User: What chemical problem does this site on a Micromonosporaceae anti-sigma factor antagonist pose for an antibody Fv?

Target: MTLSITTSTLADGAVEVSPRGEIDVENAYEIREAVATQLSSGSPVRIELNMRHVTFIDSVGISALVAAFQLAGVSGVKLVVTRPSRFAHRQLWVTGLLGLFGNPQPFDEETVTA

Starting Fv: VH: QVQLVQSGAEVKKPGASVKVSCKASGYTFTHNFMHWVRQAPGQGLEWMGYILIGGGPTKYHQNFKDRVTMTRDTSISTAYMELSRLRSDDTAVYYCARWSGSRSGEAGLDYWGQGTTVTVSS VL: DIVMSQSPSSLSASVGDRVTITCKSSQSLDDYDGGDAFLAWYQQKPGKSPKLLIYWGSYRASGVPDRFSGSGSGTDFTLTISSLQPEDFATYYCQQWGETITFGQGTKLEIK

Folding the sequences together gives this model.
Amino acid sequence: MTLSITTSTLADGAVEVSPRGEIDVENAYEIREAVATQLSSGSPVRIELNMRHVTFIDSVGISALVAAFQLAGVSGVKLVVTRPSRFAHRQLWVTGLLGLFGNPQPFDEETVTA
Amino acid sequence: QVQLVQSGAEVKKPGASVKVSCKASGYTFTHNFMHWVRQAPGQGLEWMGYILIGGGPTKYHQNFKDRVTMTRDTSISTAYMELSRLRSDDTAVYYCARWSGSRSGEAGLDYWGQGTTVTVSS
Amino acid sequence: DIVMSQSPSSLSASVGDRVTITCKSSQSLDDYDGGDAFLAWYQQKPGKSPKLLIYWGSYRASGVPDRFSGSGSGTDFTLTISSLQPEDFATYYCQQWGETITFGQGTKLEIK
């Protein structure tokens, strides 16, 4: 299983954290660590987890997302999920966590047109 | 090999509290959800809520929100459900059940405890 | 809460019969593309804990015999037992995954 995480600063001062690949027991801690690094190295106005490239996430990965949300909350920073892949959205739905992460709409390749 | 073992039967009087334990083995306890579901005699299943073990957040059904507390002790892999201000219609079998959370992406309560009978009578 | 209504409440059938149990929800349970549904089915034998049979509307859980099948979409769902066996005597529950979890009231299946 491989996971890569990229981070960028958005124009309004938010930080986008973009995991790519599969999130499981071997790498889920990297999500929390990426968020922790952004919180300790700056003052982001919010953190956006862009999950459009997440192809798999299990209960371990979901626990890591919640831990990251709670960590940001200690610093007064809102953490939301943006543009989740179909699979990531289904996992957030069945765990009842869509509301916690800002009621994100799933990314739909067919609706993104020129 | 996943196993959920619950505490024994309880008899309580109205107004008392009960705390049911659920000891987990055979999987990584801190990386999962634990649900609690009850079943009154001759009745169907009623979801009470869940706890996300690692982080500790809970979600309770509105019918129990004011009276239920779900906790865990990760050092002994045990989840707890406490129901206060008991009344006779709280007489039921109480189950813990884990969310499947498997790599296959299954969506179900795949392992259940054996149930704990709580009887509330004066 | 999403209301889950099962029918029938009980039925009797003979070994070898095809049995159909229905479940209706007060809102659509389809995921955003309509392929799978946020619905599960459970079997419960007297004195025992529930056992997961079907998830996402139609997928059999591990170890579940292929005489059990789930189908349906939208608000209407069906559990079918294609050839009833003596060990299938039980109560069956559907369950939805929404903001809260709700179960149908159950269907008790008795073997003639």
């Amino acid at each position: 299983m491989t996971l890569s995480i990229t981070t960028s600063t958005l124009a309004d001062g938010a930080v986008e954290v973009s995991p790519r690949g599969e999130i499981d027991v071997e790498n889920a801690y990297e999500i929390r660590e990426a968020v922790a690094t952004q919180l300790s190295s700056g003052s982001p106005v919010r953190i956006e987890l862009n999950m459009r490239h997440v192809t798999f996430i299990d209960s371990v990965g979901i626990s890591a997302l919640v831990a990251a949300f709670q960590l940001a909350g200690v610093s007064g920073v809102k953490l939301v999920v943006t543009r989740p892949s179909r699979f990531a959205h289904r996992q957030l739905w069945v765990t009842g966590l869509l509301g916690l992460f800002g009621n994100p709409q799933p990314f739909d390749e067919e609706t993104v047109t020129a | 090999q996943v196993q959920l073992v619950q505490s024994g039967a309880e008899v309580k009087k109205p107004g008392a509290s009960v705390k049911v334990s659920c000891k987990a083995s055979g999987y990584t306890f801190t990386h999962n959800f634990m649900h609690w579901v009850r079943q009154a005699p001759g009745q169907g299943l009623e979801w009470m809520g869940y706890i996300l073990i690692g982080g500790g957040p809970t979600k309770y059904h509105q019918n129990f929100k004011d009276r239920v507390t779900m906790t865990r002790d990760t050092s002994i892999s045990t989840a707890y459900m406490e129901l206060s201000r008991l009344r006779s219609d709280d007489t039921a079998v109480y189950y813990c059940a884990r969310w499947s959370g498997s790599r296959s992406g299954e969506a179900g309560l795949d392992y259940w405890g054996q149930g704990t009978t709580v009887t509330v009578s004066s | 809460d999403i209301v889950m209504s099962q029918s029938p409440s009980s039925l009797s059938a003979s070994v070898g019969d095809r049995v159909t149990i229905t479940c209706k929800s007060s809102q659509s349970l389809d995921d955003y593309d309509g392929g799978d549904a946020f619905l599960a089915w459970y079997q419960q034998k007297p004195g025992k804990s529930p056992k997961l049979l079907i998830y996402w509307g139609s997928y059999r859980a591990s170890g579940v015999p292929d005489r059990f099948s789930g189908s349906g979409s939208g608000t209407d769902f069906t559990l079918t037992i294609s050839s009833l066996q003596p060990e299938d005597f039980a109560t069956y529950y559907c369950q939805q995954w929404g903001e809260t979890i709700t179960f149908g009231q159950g269907t008790k299946l008795e073997i003639k």

Advisor: The site is largely helical, with exposed hydrophobic residues such as I62, V66 and V94 flanked by basic R86 and R90 and acidic E22 and D24. A binder has to cover greasy surface while accommodating both kinds of charge. All structures and binding outcomes here are computed predictions, not measurements.

Numbering runs sequentially along each chain. Binder residues carry VH or VL, and unprefixed ones belong to the target.

User: Round 1 makes VH G55->V and VH W99->F. The glycine grazes Q70, while the tryptophan contacts S59, I62, Q91, V94 and T95. Claim: this variant binds better than the start. Agree or disagree?

Advisor: Agree, it is predicted to bind better and becomes the running best. VH V55 rests against V66 and A67, and VH F99 keeps V94 and T95. Added hydrophobic contact or an easier fit for the smaller ring could be responsible, but the effects cannot be separated.

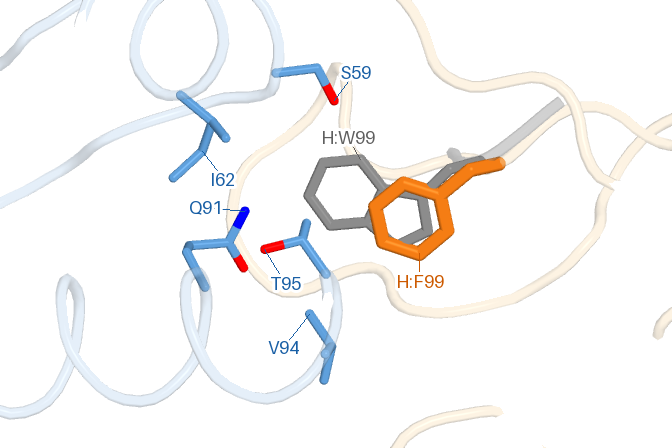
VH W99->F beside S59, I62, Q91, V94 and T95, with the old side chain gray, the new one orange and target residues blue. Here and below, any dashes link polar atoms that lie close in one sampled model; some don't hold up in repeat predictions, and the text doesn't count them.

User: Round 2 pairs VH N32->Q, at the fringe of S59, with VL W56->V, whose tryptophan lies against R90 and V94. Is this version a better binder than the running best?

Advisor: No, it is modelled as a poorer binder. The glutamine stays marginal, and the valine hardly reaches R90. VH F99 also loses V94, and VL D31 and VL D33 lose their salt bridges to R86. Removing the broad ring plausibly loosens this region, though neither mutation is tested alone.

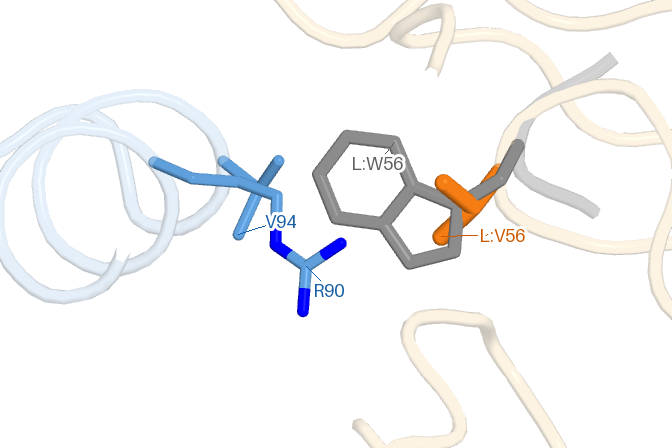
VL W56->V with target R90 and V94.

User: Round 3 combines VL D31->W and VL F38->I. The aspartate forms salt bridges with R86 and R90, and the phenylalanine sits against R90, W93 and V94. Does the variant lose or gain affinity?

Advisor: It loses a great deal of predicted affinity. No reliable bound arrangement emerges, so there are no new contacts to interpret. Lost charge pairing and lost aromatic packing are both possible causes.

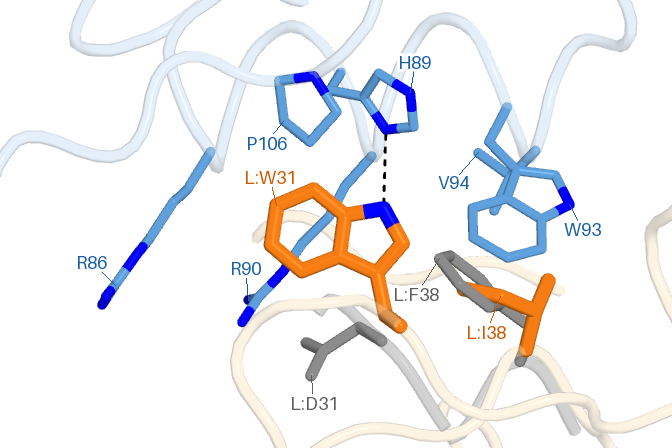
VL D31->W and VL F38->I near target R86, R90, W93 and V94.

User: Round 4 changes that same ring over R90, W93 and V94. Does VL F38->Y leave the target bound more firmly?

Advisor: No, about as firmly in the prediction, so the running best stands. Tyrosine touches the same residues, suggesting that its hydroxyl is tolerated but adds little.

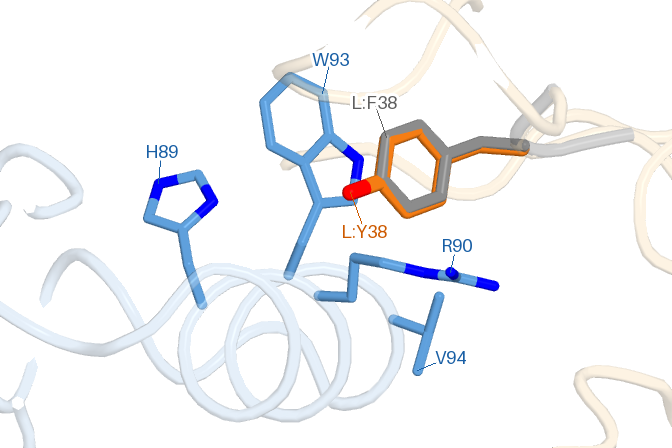
VL F38->Y with target H89, R90, W93 and V94.

User: Round 5 is VL Y32->D, replacing a ring that leans on P106. Suppose I claim it beats the running best. Do you agree?

Advisor: I disagree; computed binding is about equal, and the mutation is not kept. The aspartate finds no lasting partner, so the P106 contact appears dispensable.

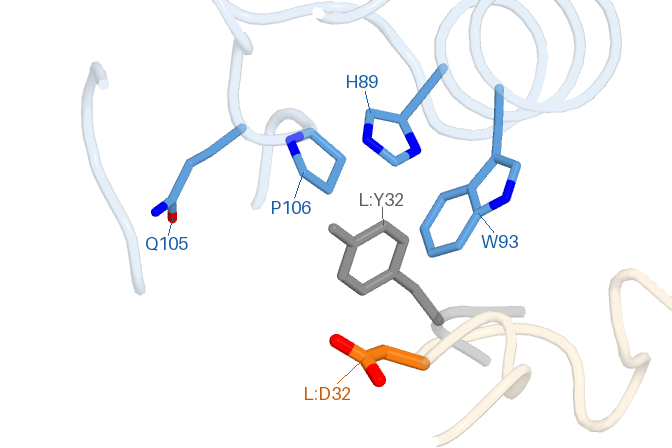
VL Y32->D near target H89, W93, Q105 and P106.

User: Round 6 joins VH G101->L with VL F38->Y. The glycine shares a backbone hydrogen bond with S59, and the phenylalanine contacts R90, W93 and V94. Is this the better binder?

Advisor: Yes, it is predicted to be, and both mutations carry forward. VH L101 still bonds to S59 through its backbone and adds packing against D58, Q91 and T95. The tyrosine keeps the old ring's contacts, while VH V55 slips off V66 and A67, and VH A107 off V94. Since VL F38->Y alone is neutral, the leucine probably supplies the gain by filling space that glycine leaves empty.

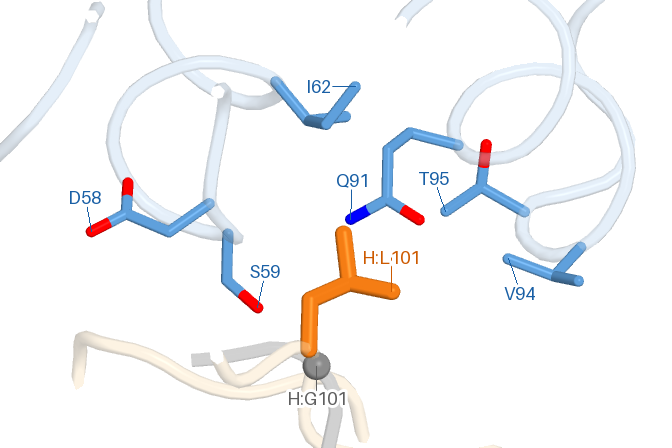
VH G101->L among target D58, S59, Q91, V94 and T95.

User: Round 7 replaces that leucine, with VH L101->Y, and adds VL W97->Y. The tryptophan touches V94 and hydrogen-bonds through its backbone to W93. Is affinity gained or lost?

Advisor: Predicted affinity is lost. VH Y101 retains only Q91, whereas VL Y97 preserves the tryptophan's contacts. That hints that tyrosine fits the leucine's space poorly, although the VL mutation may contribute.

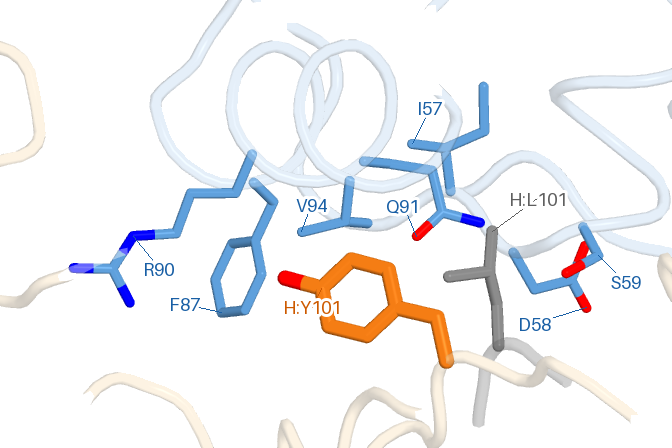
VH L101->Y near target D58, S59, F87, Q91 and V94.

User: Round 8 is VH R103->M. The arginine forms a salt bridge with E22 and rests on F56. Is the target held more firmly?

Advisor: No, it is expected to be held just as firmly, and arginine stays. Methionine lies against F56 and D58, so its packing may offset the loss of the salt bridge.

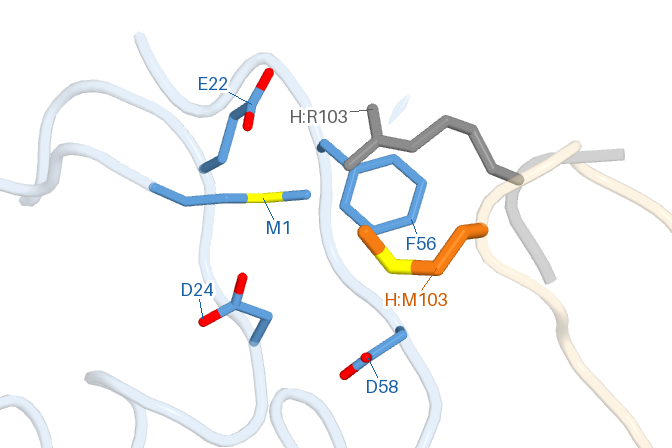
VH R103->M with target M1, E22, D24, F56 and D58.

User: Round 9 makes VL W97->F, at the position that contacts V94 and bonds to W93. Claim: it improves on the running best. Agree or disagree?

Advisor: Agree, modelled binding improves, and it is kept. The local contacts are unchanged and do not explain the gain. Elsewhere, VH P57 reaches Q70 and VL E99 hydrogen-bonds to the L98 backbone, so the smaller ring may let the Fv settle differently.

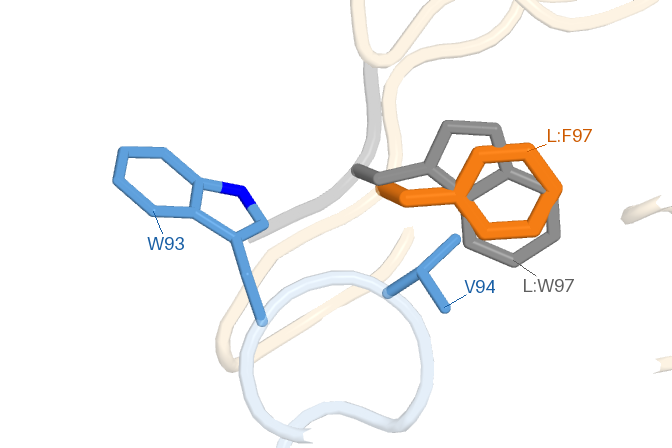
VL W97->F beside target W93 and V94.

User: Round 10 brings VH F33->I and VL E99->S. The ring covers I62 and T95, and the glutamate hydrogen-bonds to the backbone of L98 and G99. Is this version a better binder?

Advisor: No, it is predicted to be far poorer. The isoleucine only brushes S59 and T95, and the serine scarcely meets G96. Some neighbors gain contacts, but VH H31 loses V60 and VH L52 loses S63 and V66. Either shortened side chain could be unseating the interface.

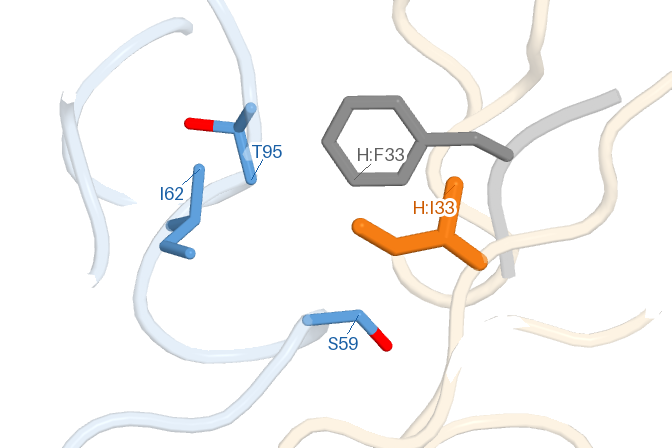
VH F33->I with target S59, I62 and T95.

User: Round 11 is VH P57->F, where proline touches V66 and Q70. Does it lose or gain affinity?

Advisor: It gains predicted affinity and becomes the running best. The ring keeps V66 and extends to L97 and L100. Covering this hydrophobic patch apparently outweighs the loss of contact between VH F33 and I62 and of the VL D33 salt bridge to R86.

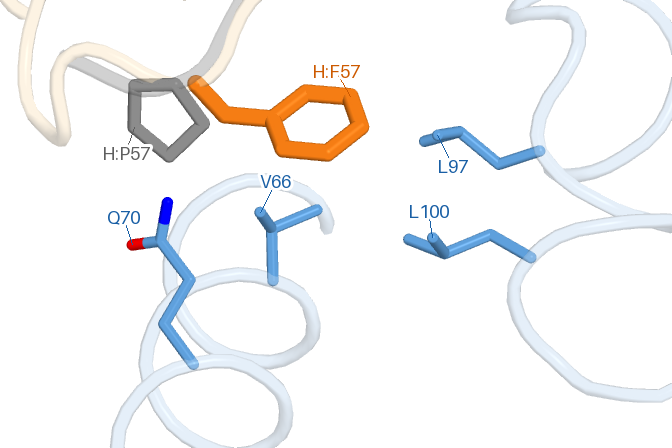
VH P57->F among target V66, Q70, L97 and L100.

User: Round 12 makes VH Y50->L, replacing a tyrosine that hydrogen-bonds to the T95 backbone. Does that leave the target more firmly bound?

Advisor: No, the computed grip is about the same, so tyrosine remains. Leucine hardly touches T95, and VH L101 loses its bond to the S59 backbone. VH F33 picks up I62 and L97, which may compensate.

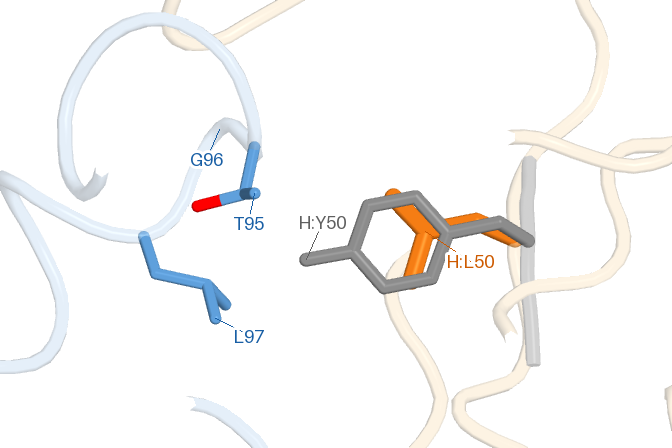
VH Y50->L beside target T95, G96 and L97.

User: Round 13 combines VH F99->T and VH R103->H. The phenylalanine rests on V94, while the arginine now contacts M1 and F56 and pairs with E22 and D24. Would you agree that this variant binds better?

Advisor: I disagree; it is predicted to bind worse. Threonine makes no stable contact, histidine keeps only F56, and VH L101 loses its own contact with V94. The earlier tolerance of methionine points toward the missing phenylalanine, but histidine is a different substitute and may share the blame.

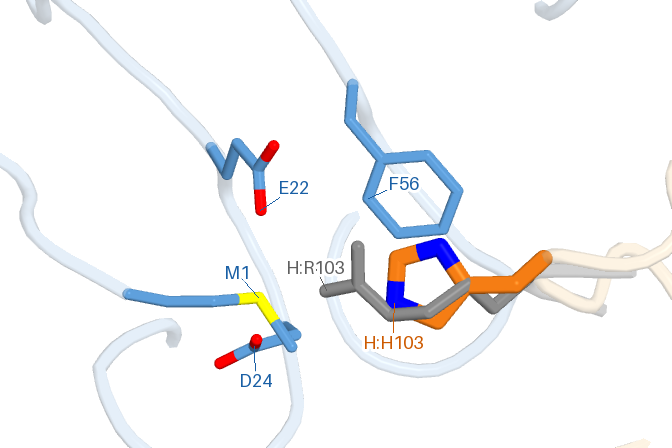
VH R103->H with target M1, E22, D24 and F56.

User: Round 14 pairs VH S102->A with VL Y32->W. The serine skims F56, and the tyrosine lies against R86 and P106. Is this a better binder than the running best?

Advisor: No, the predictions put them on par, and neither mutation is kept. Alanine has no steady partner, and tryptophan adds D108 to the existing contacts. Extra bulk at this apparent rim seems to matter little.

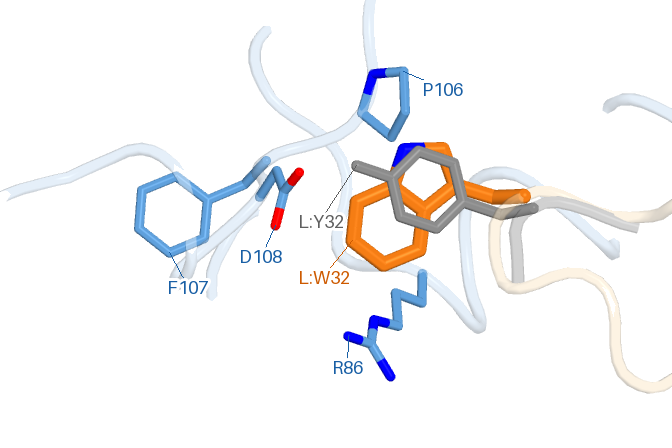
VL Y32->W near target R86, P106, F107 and D108.

User: Round 15 is VH Y50->F, removing the hydroxyl from the residue bonded to the T95 backbone. Does affinity rise or fall?

Advisor: Neither, as modelled, so the running best is unchanged. The new ring and VH F33 both meet L97, and VL D33 regains its R86 salt bridge, while VH L101 loses its bond to the S59 backbone. As with leucine, the tyrosine's hydrogen bond looks replaceable.

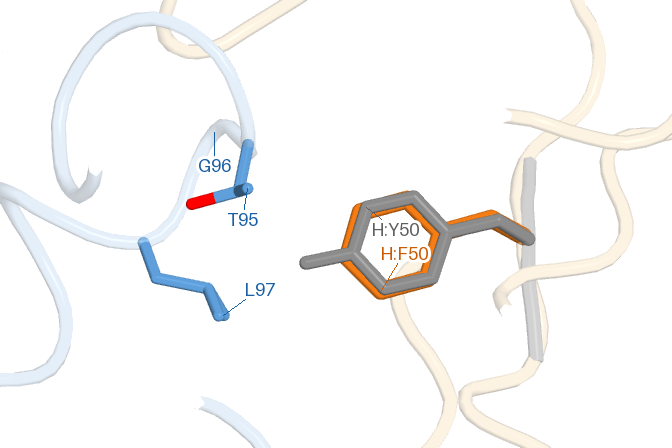
VH Y50->F beside target T95, G96 and L97.

User: Which design ranks highest overall?

Advisor: The one from round 11: VH: QVQLVQSGAEVKKPGASVKVSCKASGYTFTHNFMHWVRQAPGQGLEWMGYILIGVGFTKYHQNFKDRVTMTRDTSISTAYMELSRLRSDDTAVYYCARFSLSRSGEAGLDYWGQGTTVTVSS VL: DIVMSQSPSSLSASVGDRVTITCKSSQSLDDYDGGDAYLAWYQQKPGKSPKLLIYWGSYRASGVPDRFSGSGSGTDFTLTISSLQPEDFATYYCQQFGETITFGQGTKLEIK

It carries VH G55->V, VH P57->F, VH W99->F, VH G101->L, VL F38->Y and VL W97->F. It is predicted to bind far better than the start, with a confidently modelled interface.

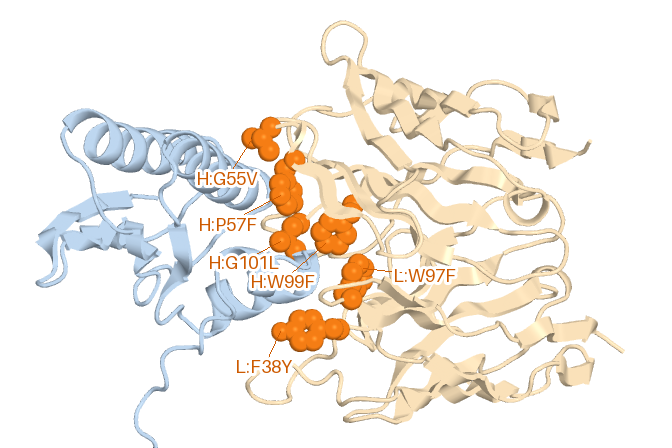
The final complex, with the target pale blue, the binder pale orange and side chains that differ from the start as orange spheres.

User: What does this target want from a binder?

Advisor: The predictions favor well-fitted hydrophobic side chains on two patches. Around V94 and T95 sit VH F33, VH F99, VH L101, VL W56, VL F97 and either phenylalanine or tyrosine at VL 38. Around V66 sit VH L52, VH V55 and VH F57, whose ring also reaches L97 and L100. Bigger is not always favored, since phenylalanine outranks tryptophan at VL 97.

Polar contacts frame these patches: VL D31 and VL D36 pair with R90, and VL E99 bonds to the backbone of L98 and G99. VH 50, VH 103 and VL 32 each tolerate some substitution.

The predictions disfavor variants that trade the rings at VH 33, VH 99, VL 38 or VL 56 for smaller branched residues, or that put tyrosine at both VH 101 and VL 97. Each of those warnings comes from paired mutations, so the cost of any single change remains uncertain.